# Design review: a two-helix minibinder against a DUF3418 domain

The target is a DUF3418 domain-containing protein from an uncultured *Nocardioides* species, possibly shown here as one domain of a longer chain. The binder is a 63-residue minibinder.

Target sequence: TWLRHYPRYLAAVAQRRERLPREVNRDRQLMDQVSGLQEAYLHRLAALPEGRLPSQQLRRVGWLLEEYRVSLWAQQLGTSVPVSDTRIRKALDQAG

Starting binder sequence: MSDEEVEELLDEFLSEAEGIFKKMASEVGKLSESEKRRLSEEILEILKRAQKILDAQLEELAQ

The site is a helical surface with two characters. Greasy and aromatic residues (Trp2, Leu3, Tyr6, Tyr9, Leu10, Val13, Leu20, Val24, Met31, Trp63) form the floor, and arginines (Arg16, Arg17, Arg28, Arg59, Arg69) ring it. In the starting binder, helix 1 places Phe21 and Met24 near the target's Trp2, Leu3 and Tyr6, with Glu7 and Asp11 at Arg17. Helix 2 runs from Ser40 and Glu41, near Trp63 and Arg59, through Leu44, Leu47, Gln51 and Leu54 to Leu58 and Leu61, near Val24.

Every structure and every verdict here is computed; no laboratory measurement of affinity supports them. Each mutant is compared with the working design, the best binder so far, which at first is the starting one.

## 1. Asparagine in place of Gln51

With asparagine at 51, the binder is predicted to bind the target just as tightly. Gln51, mid-helix 2, packs on the target's Val13 and Arg69 and hydrogen-bonds to Arg16 and Arg69. Asn51 keeps both hydrogen bonds and gives up only Val13. Probably the shared amide matters more here than the lost length. The working design stays unchanged.

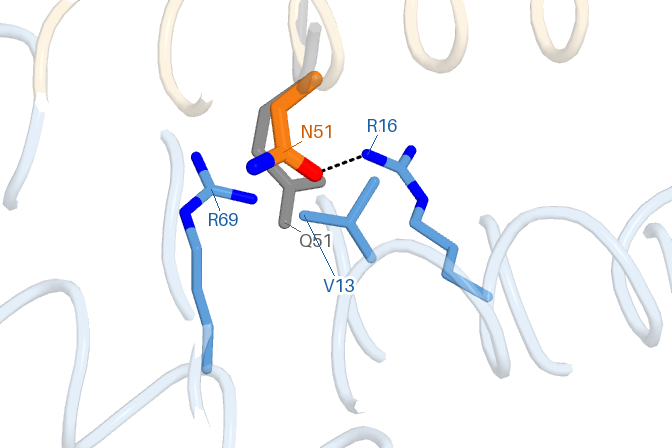
Binder Gln51 (gray) and its replacement Asn51 (orange) beside target Val13, Arg16 and Arg69 (blue). Only one of the repeated predictions is pictured each time, with dashes for its possible hydrogen bonds; the text goes by what most predictions agree on, which may be fewer bonds.

## 2. Isoleucine in place of Ala17, valine in place of Leu58 and of Ala62

The way I see it, this trio of edits is a non-event for predicted binding. On helix 1, Ile17 packs on the target's Leu10, which Ala17 only grazes. Near the end of helix 2, Val58 keeps Leu20, Asp27, Arg28 and Met31 but loses Val24, while Val62 makes only glancing contact, as alanine does. The gain and the loss may cancel. The edits are not kept.

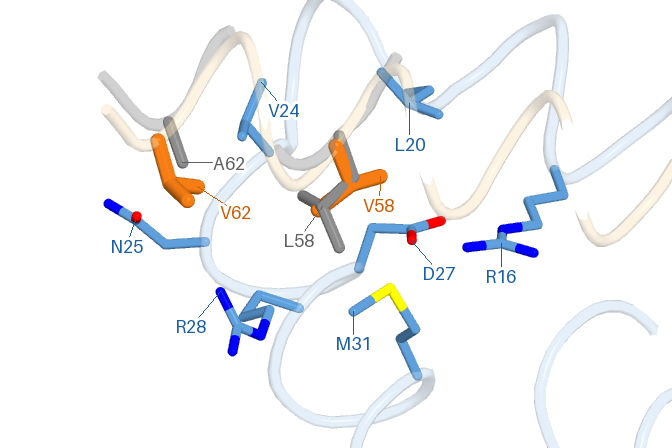
Val58 and Val62 replace Leu58 and Ala62 near target Leu20, Val24, Asp27, Arg28 and Met31.

## 3. Arginine in place of Phe21, histidine in place of Leu47, glutamate in place of Leu58

Swapping in these three edits will, by prediction, leave the binder a much weaker binder of the target. In the working design, Phe21 packs on the target's Leu3, Tyr6 and Pro7, Leu47 on Tyr9, Leu10 and Glu66, and Leu58 on the patch from Leu20 to Met31. The mutant's placement is too uncertain to read new contacts from. Putting polar or charged groups at three greasy contacts is a likely cause, though no single edit can be blamed. The working design stands.

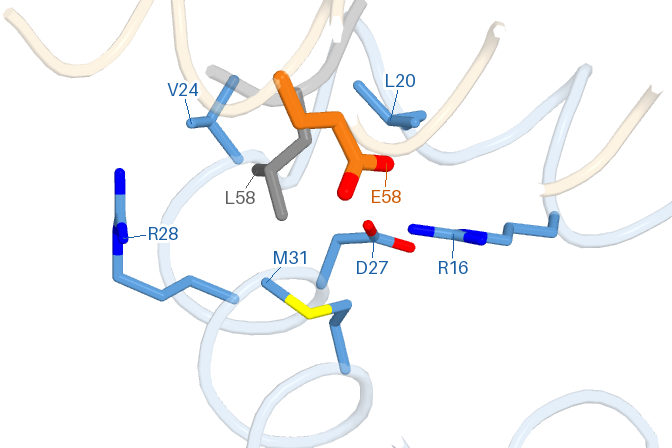
Glu58, laid onto the earlier design's pose in place of Leu58, near target Leu20, Val24, Asp27, Arg28 and Met31.

## 4. Serine in place of Asp11, methionine in place of Leu14, alanine in place of Glu59

As far as binding the target goes, this trio is predicted to be neutral. Asp11 and Glu59 lose their salt bridges with the target's Arg17 and Arg28, and neither replacement finds a steady contact. Met14 moves from Val13 to Leu10, still greasy on greasy. Those two salt bridges may be adding little, perhaps because they sit at the rim. Nothing carries forward.

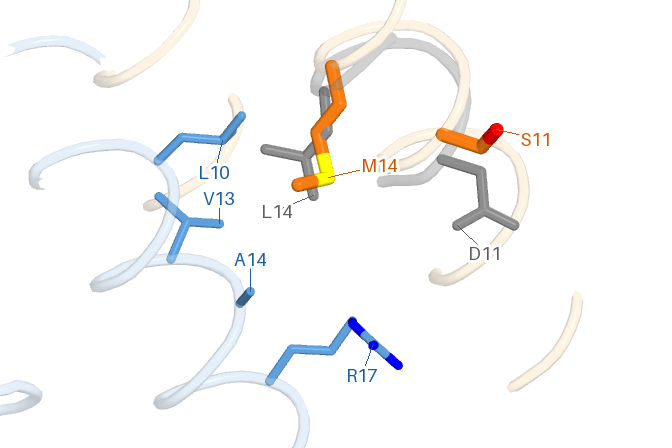
Ser11 and Met14 replace Asp11 and Leu14 near target Leu10, Val13 and Arg17.

## 5. Isoleucine in place of Lys48, leucine in place of Ala62

If these two edits are made, predicted binding to the target is likely to be better. Lys48, on helix 2, only brushes the target around Gln38, Leu42 and Glu66; Ile48 packs on Leu42. Ala62 hardly meets Val24 and Arg28, while Leu62 packs on both. Ser40 loses its packing on Trp63. Added greasy contact at both positions plausibly explains the gain, but the pair is untested apart. Both edits enter the working design.

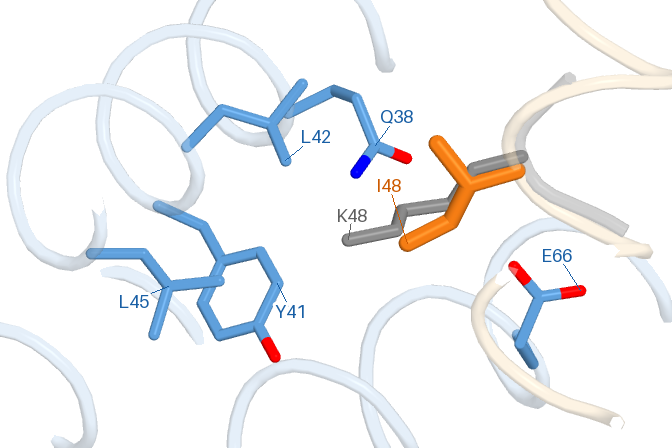
Ile48 replaces Lys48 near target Gln38, Tyr41, Leu42, Leu45 and Glu66.

## 6. Asparagine in place of Gln51, on the new background

What is modeled here is the first mutant's edit again, now beside Ile48 and Leu62, and it appears to leave predicted binding unaffected. Asn51 again loses Val13 while holding Arg16 and Arg69, and its backbone now also hydrogen-bonds to Arg16. Leu47 gains packing on Tyr6. The shorter amide still seems to do the job. Gln51 is retained.

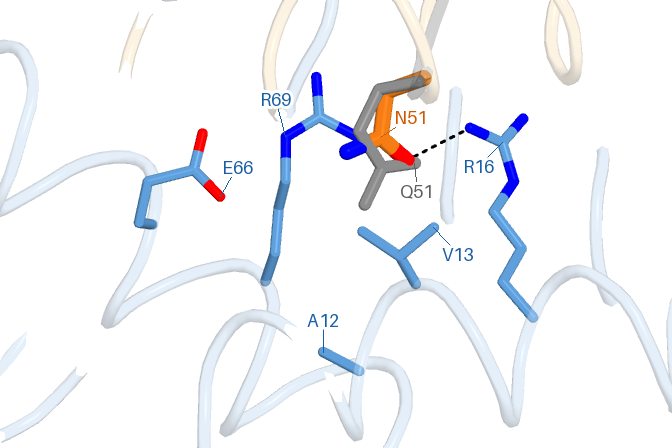
Asn51 replaces Gln51 near target Val13, Arg16, Glu66 and Arg69.

## 7. Threonine in place of Leu58

With threonine at 58, the binder is predicted to bind the target more tightly. Leu58 packs on the target's Leu20, Val24, Asp27, Arg28 and Met31. Thr58 keeps only Arg28 and Met31 but hydrogen-bonds to Asp27, and its neighbors Gln57 and Glu59 now pack on Leu20 and Met31. A side chain that is part polar, part greasy plausibly suits this mixed spot. Thr58 joins the working design.

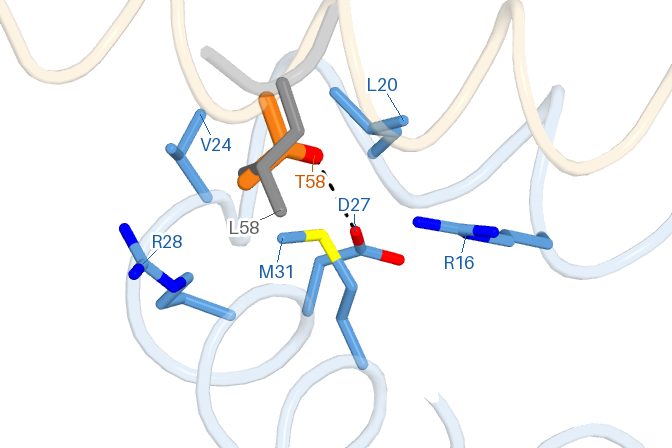
Thr58 replaces Leu58 near target Leu20, Val24, Asp27, Arg28 and Met31.

## 8. Valine in place of Leu44

The way I see it, this edit is a loss for predicted binding. Leu44, on helix 2, packs on the target's Gly62, Trp63 and Glu66; the shorter Val44 reaches only Trp63. Leu47 also lets go of Glu66. The missing bulk probably leaves this contact underfilled. Leu44 stays.

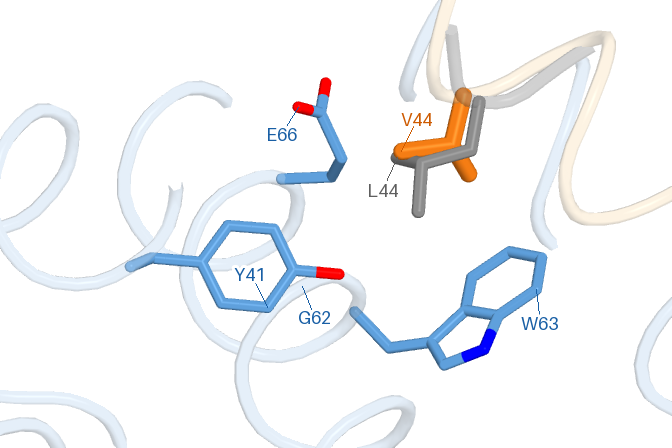
Val44 replaces Leu44 near target Tyr41, Gly62, Trp63 and Glu66.

## 9. Serine in place of Glu7, glycine in place of Ser40, alanine in place of Leu47

Swapping in these three edits will, by prediction, leave the binder a weaker binder of the target. Ser7 trades a salt bridge with Arg17 for a hydrogen bond and keeps the backbone one. Gly40 loses its packing on Trp63, and Ala47 merely grazes Tyr9 where Leu47 packs on Tyr9 and Glu66. Small new contacts elsewhere do not make up for it. Lost greasy bulk at 47 is a reasonable suspect, but the trio hides the culprit. The working design holds.

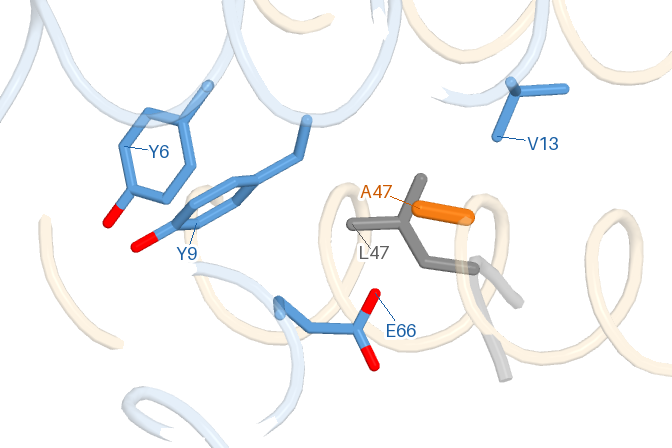
Ala47 replaces Leu47 near target Tyr6, Tyr9, Val13 and Glu66.

## 10. Tyrosine in place of Lys22, alanine in place of Leu47

As far as binding the target goes, this pair is predicted to be detrimental. Residue 22, on helix 1, has no steady target contact as lysine or as tyrosine. Ala47 again loses its packing on Tyr9 and Glu66, and Phe21 and Arg37 lose contacts too. The shrunken side chain at 47 is the likelier cause, though the two edits are not separated. Neither is adopted.

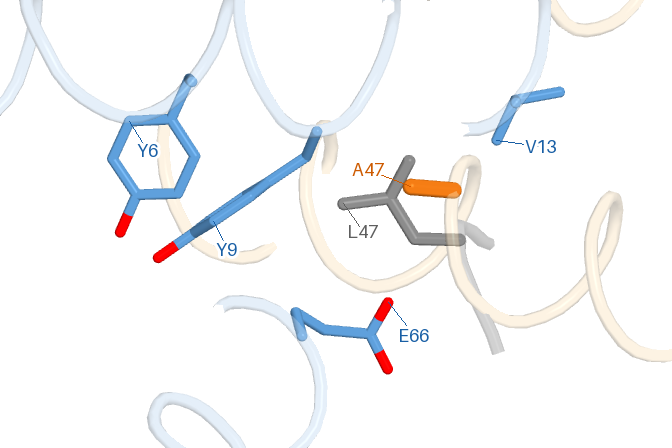
Ala47 replaces Leu47 near target Tyr6, Tyr9, Val13 and Glu66.

## 11. Valine in place of Arg37

If this edit is made, predicted binding to the target is likely to be comparable. Arg37, at the start of helix 2, sits against the target's Arg59, like charge facing like. Val37 still packs on Arg59 without the repulsion, but Gln51 loses Val13 and its hydrogen bond to Arg69. Relief in one place may be paid for in the other. Arg37 remains.

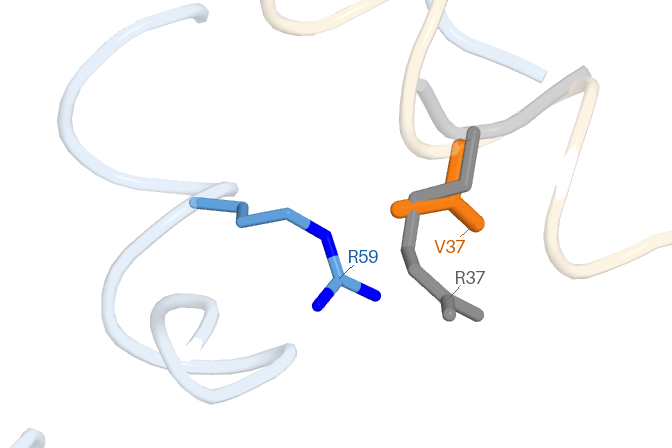
Val37 replaces Arg37 beside target Arg59.

## 12. Asparagine in place of Leu54, glycine in place of Asp55, phenylalanine in place of Leu61

What is modeled here is a trio on helix 2, and it appears to impair predicted binding to the target severely. Asn54 still touches Arg16, Arg17 and Leu20, and Phe61 adds Leu20 and Pro21 to Val24. Gly55, however, loses Asp55's salt bridge with Arg16 and its packing on Met31. That lost charge pair may contribute, but the contacts do not fully account for so large a drop. The working design is unchanged.

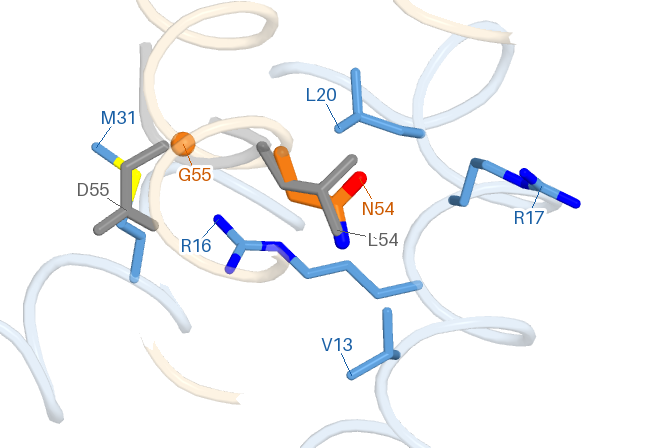
Asn54 and Gly55 replace Leu54 and Asp55 near target Arg16, Arg17, Leu20 and Met31.

## 13. Asparagine in place of Leu10, methionine in place of Gln51, leucine in place of Asp55

With these three edits, the binder is predicted to bind the target far less tightly. Leu10 packs on Arg17, Gln51 hydrogen-bonds to Arg16 and Arg69, and Asp55 pairs with Arg16. The mutant settles into no trustworthy placement, so its own contacts cannot be read. Removing polar partners from arginines is a plausible cause, shared among the edits. None is kept.

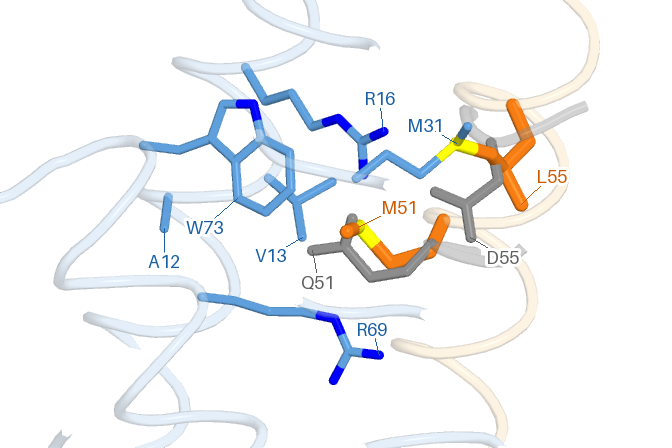
Met51 and Leu55 replace Gln51 and Asp55 near target Val13, Arg16, Met31 and Arg69.

## 14. Serine in place of Glu7, isoleucine in place of Glu59

The way I see it, this pair of edits is a non-event for predicted binding. Ser7 swaps the salt bridge with Arg17 for a hydrogen bond and keeps the backbone one. Ile59 packs on Met31 just as Glu59 does. Since each position keeps its partner, little seems to change. The pair is set aside.

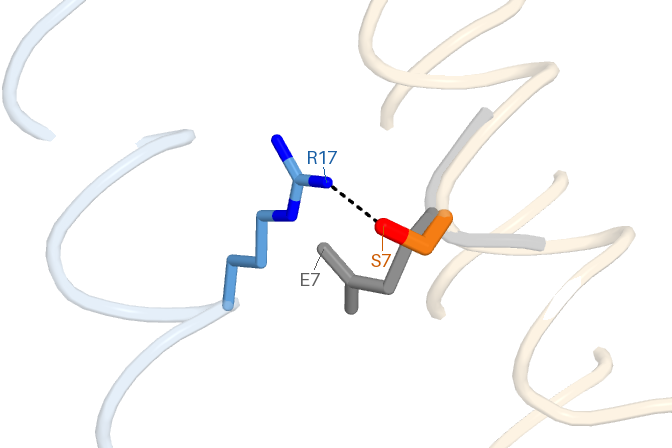
Ser7 replaces Glu7 beside target Arg17.

## 15. Methionine in place of Phe21, glutamate in place of Gln51, asparagine in place of Thr58

Swapping in these three edits will, by prediction, leave the binder an equally good binder of the target. Met21 trades Leu3 for Leu10 and keeps Tyr6. Glu51 gains a salt bridge with Arg69 but sits near the like-charged Glu66. Asn58 keeps the hydrogen bond to Asp27 and adds one to the backbone of Val24. Gains and costs appear to balance. The working design stays.

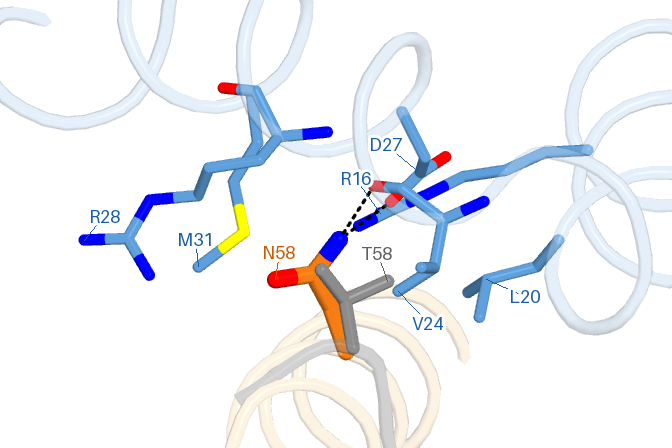
Asn58 replaces Thr58 near target Leu20, Val24, Asp27, Arg28 and Met31.

## 16. Aspartate in place of Leu44

As far as binding the target goes, this edit is predicted to be neutral. Leu44's packing on Gly62, Trp63 and Glu66 disappears, but Asp44 hydrogen-bonds to Tyr6 and forms a salt bridge with Arg59. Glu41 loses its own salt bridge with Arg59. New polar contacts may offset the lost greasy ones, which Val44 could not do. Leu44 is kept.

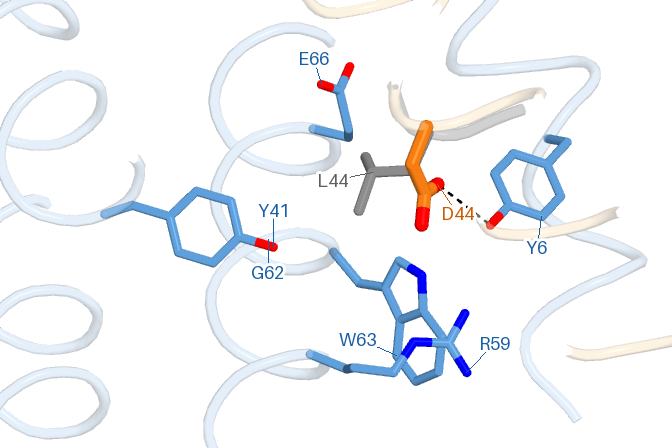
Asp44 replaces Leu44 near target Tyr6, Arg59, Trp63 and Glu66.

## 17. Serine in place of Glu7, isoleucine in place of Phe21, valine in place of Lys36

If these three edits are made, predicted binding to the target is likely to be better. Ser7 again holds Arg17 by hydrogen bonds. Ile21 packs on Tyr6 and Leu10 instead of Leu3 and Tyr6, and Val36 just reaches Trp2, which Lys36 does not. Ala17 now packs on Leu10, and Ser40 hydrogen-bonds to Tyr6. A better greasy fit around Leu10 may help, but the credit belongs to the trio. All three edits enter the working design.

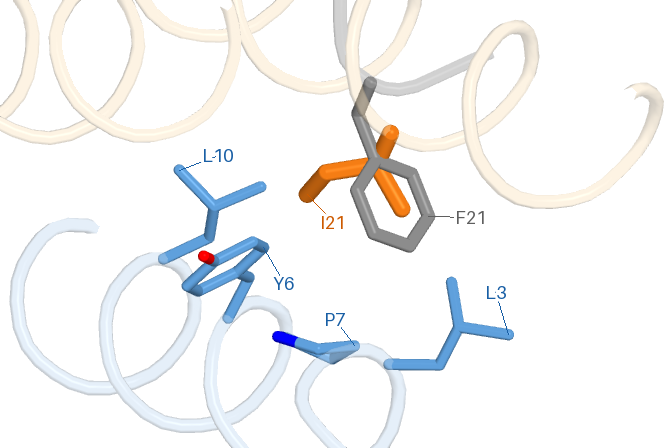
Ile21 replaces Phe21 near target Leu3, Tyr6, Pro7 and Leu10.

## 18. Tyrosine in place of Leu47

What is modeled here is a larger, aromatic side chain at 47, and it appears to impair predicted binding to the target. Leu47 packs on Tyr9, Leu10 and Glu66. Tyr47 touches Tyr6, Tyr9, Val13 and Glu66 and hydrogen-bonds to Glu66, yet Ile21 loses Leu10 and Met24 loses Tyr6. The extra bulk may disturb helix 1's contacts, though the tally at 47 alone would not foretell a loss. Leu47 stays.

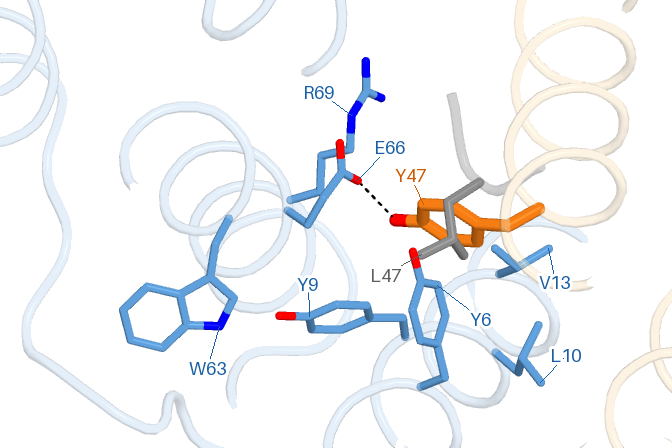
Tyr47 replaces Leu47 near target Tyr6, Tyr9, Leu10, Val13 and Glu66.

## The design that comes out ahead

The overall best is mutant 17, predicted to bind far better than the starting binder. It carries Ser7, Ile21, Val36, Ile48, Thr58 and Leu62.

Final binder sequence: MSDEEVSELLDEFLSEAEGIIKKMASEVGKLSESEVRRLSEEILEILIRAQKILDAQTEELLQ

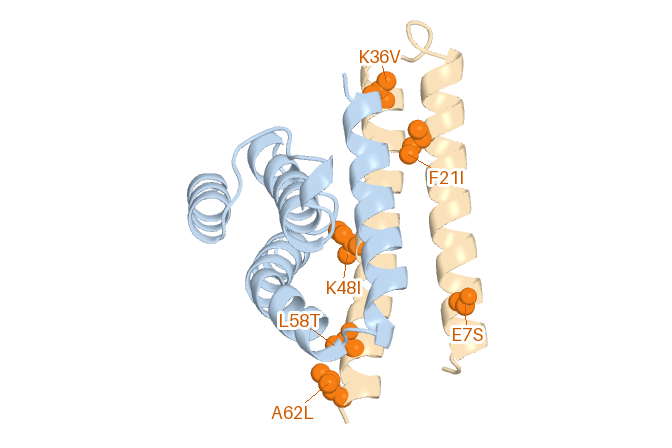
The whole final complex, with the target in pale blue, the binder in pale orange and the side chains that differ from the start as orange spheres.

## What this target wants from a binder

The predictions favor a greasy core with polar partners for the arginines. Position 47 gives the most consistent signal: leucine beats tyrosine outright, and the mutants carrying alanine or histidine there also fare worse. Position 44 favors leucine over valine, yet tolerates aspartate, which finds Tyr6 and Arg59. At 21, isoleucine belongs to a winning trio and methionine to a neutral one, while arginine appears only in a badly failing set.

Greasy side chains at 48 and 62, facing Leu42 and Val24, are favored as a pair. Position 58 wants a modest side chain that can both pack on Met31 and hydrogen-bond to Asp27; threonine is the clear choice, and glutamate is a risk, seen only in company.

Near Arg16 and Arg69, position 51 accepts glutamine or asparagine equally, and glutamate in a neutral set. Keep Asp55: both mutants that lose it fall far, though other edits go with it. At 7, serine serves Arg17 adequately. The rim charges at 11 and 59 look expendable, and so does Arg37. Avoid shrinking or crowding 47, and avoid stacking several polar replacements into the greasy floor at once.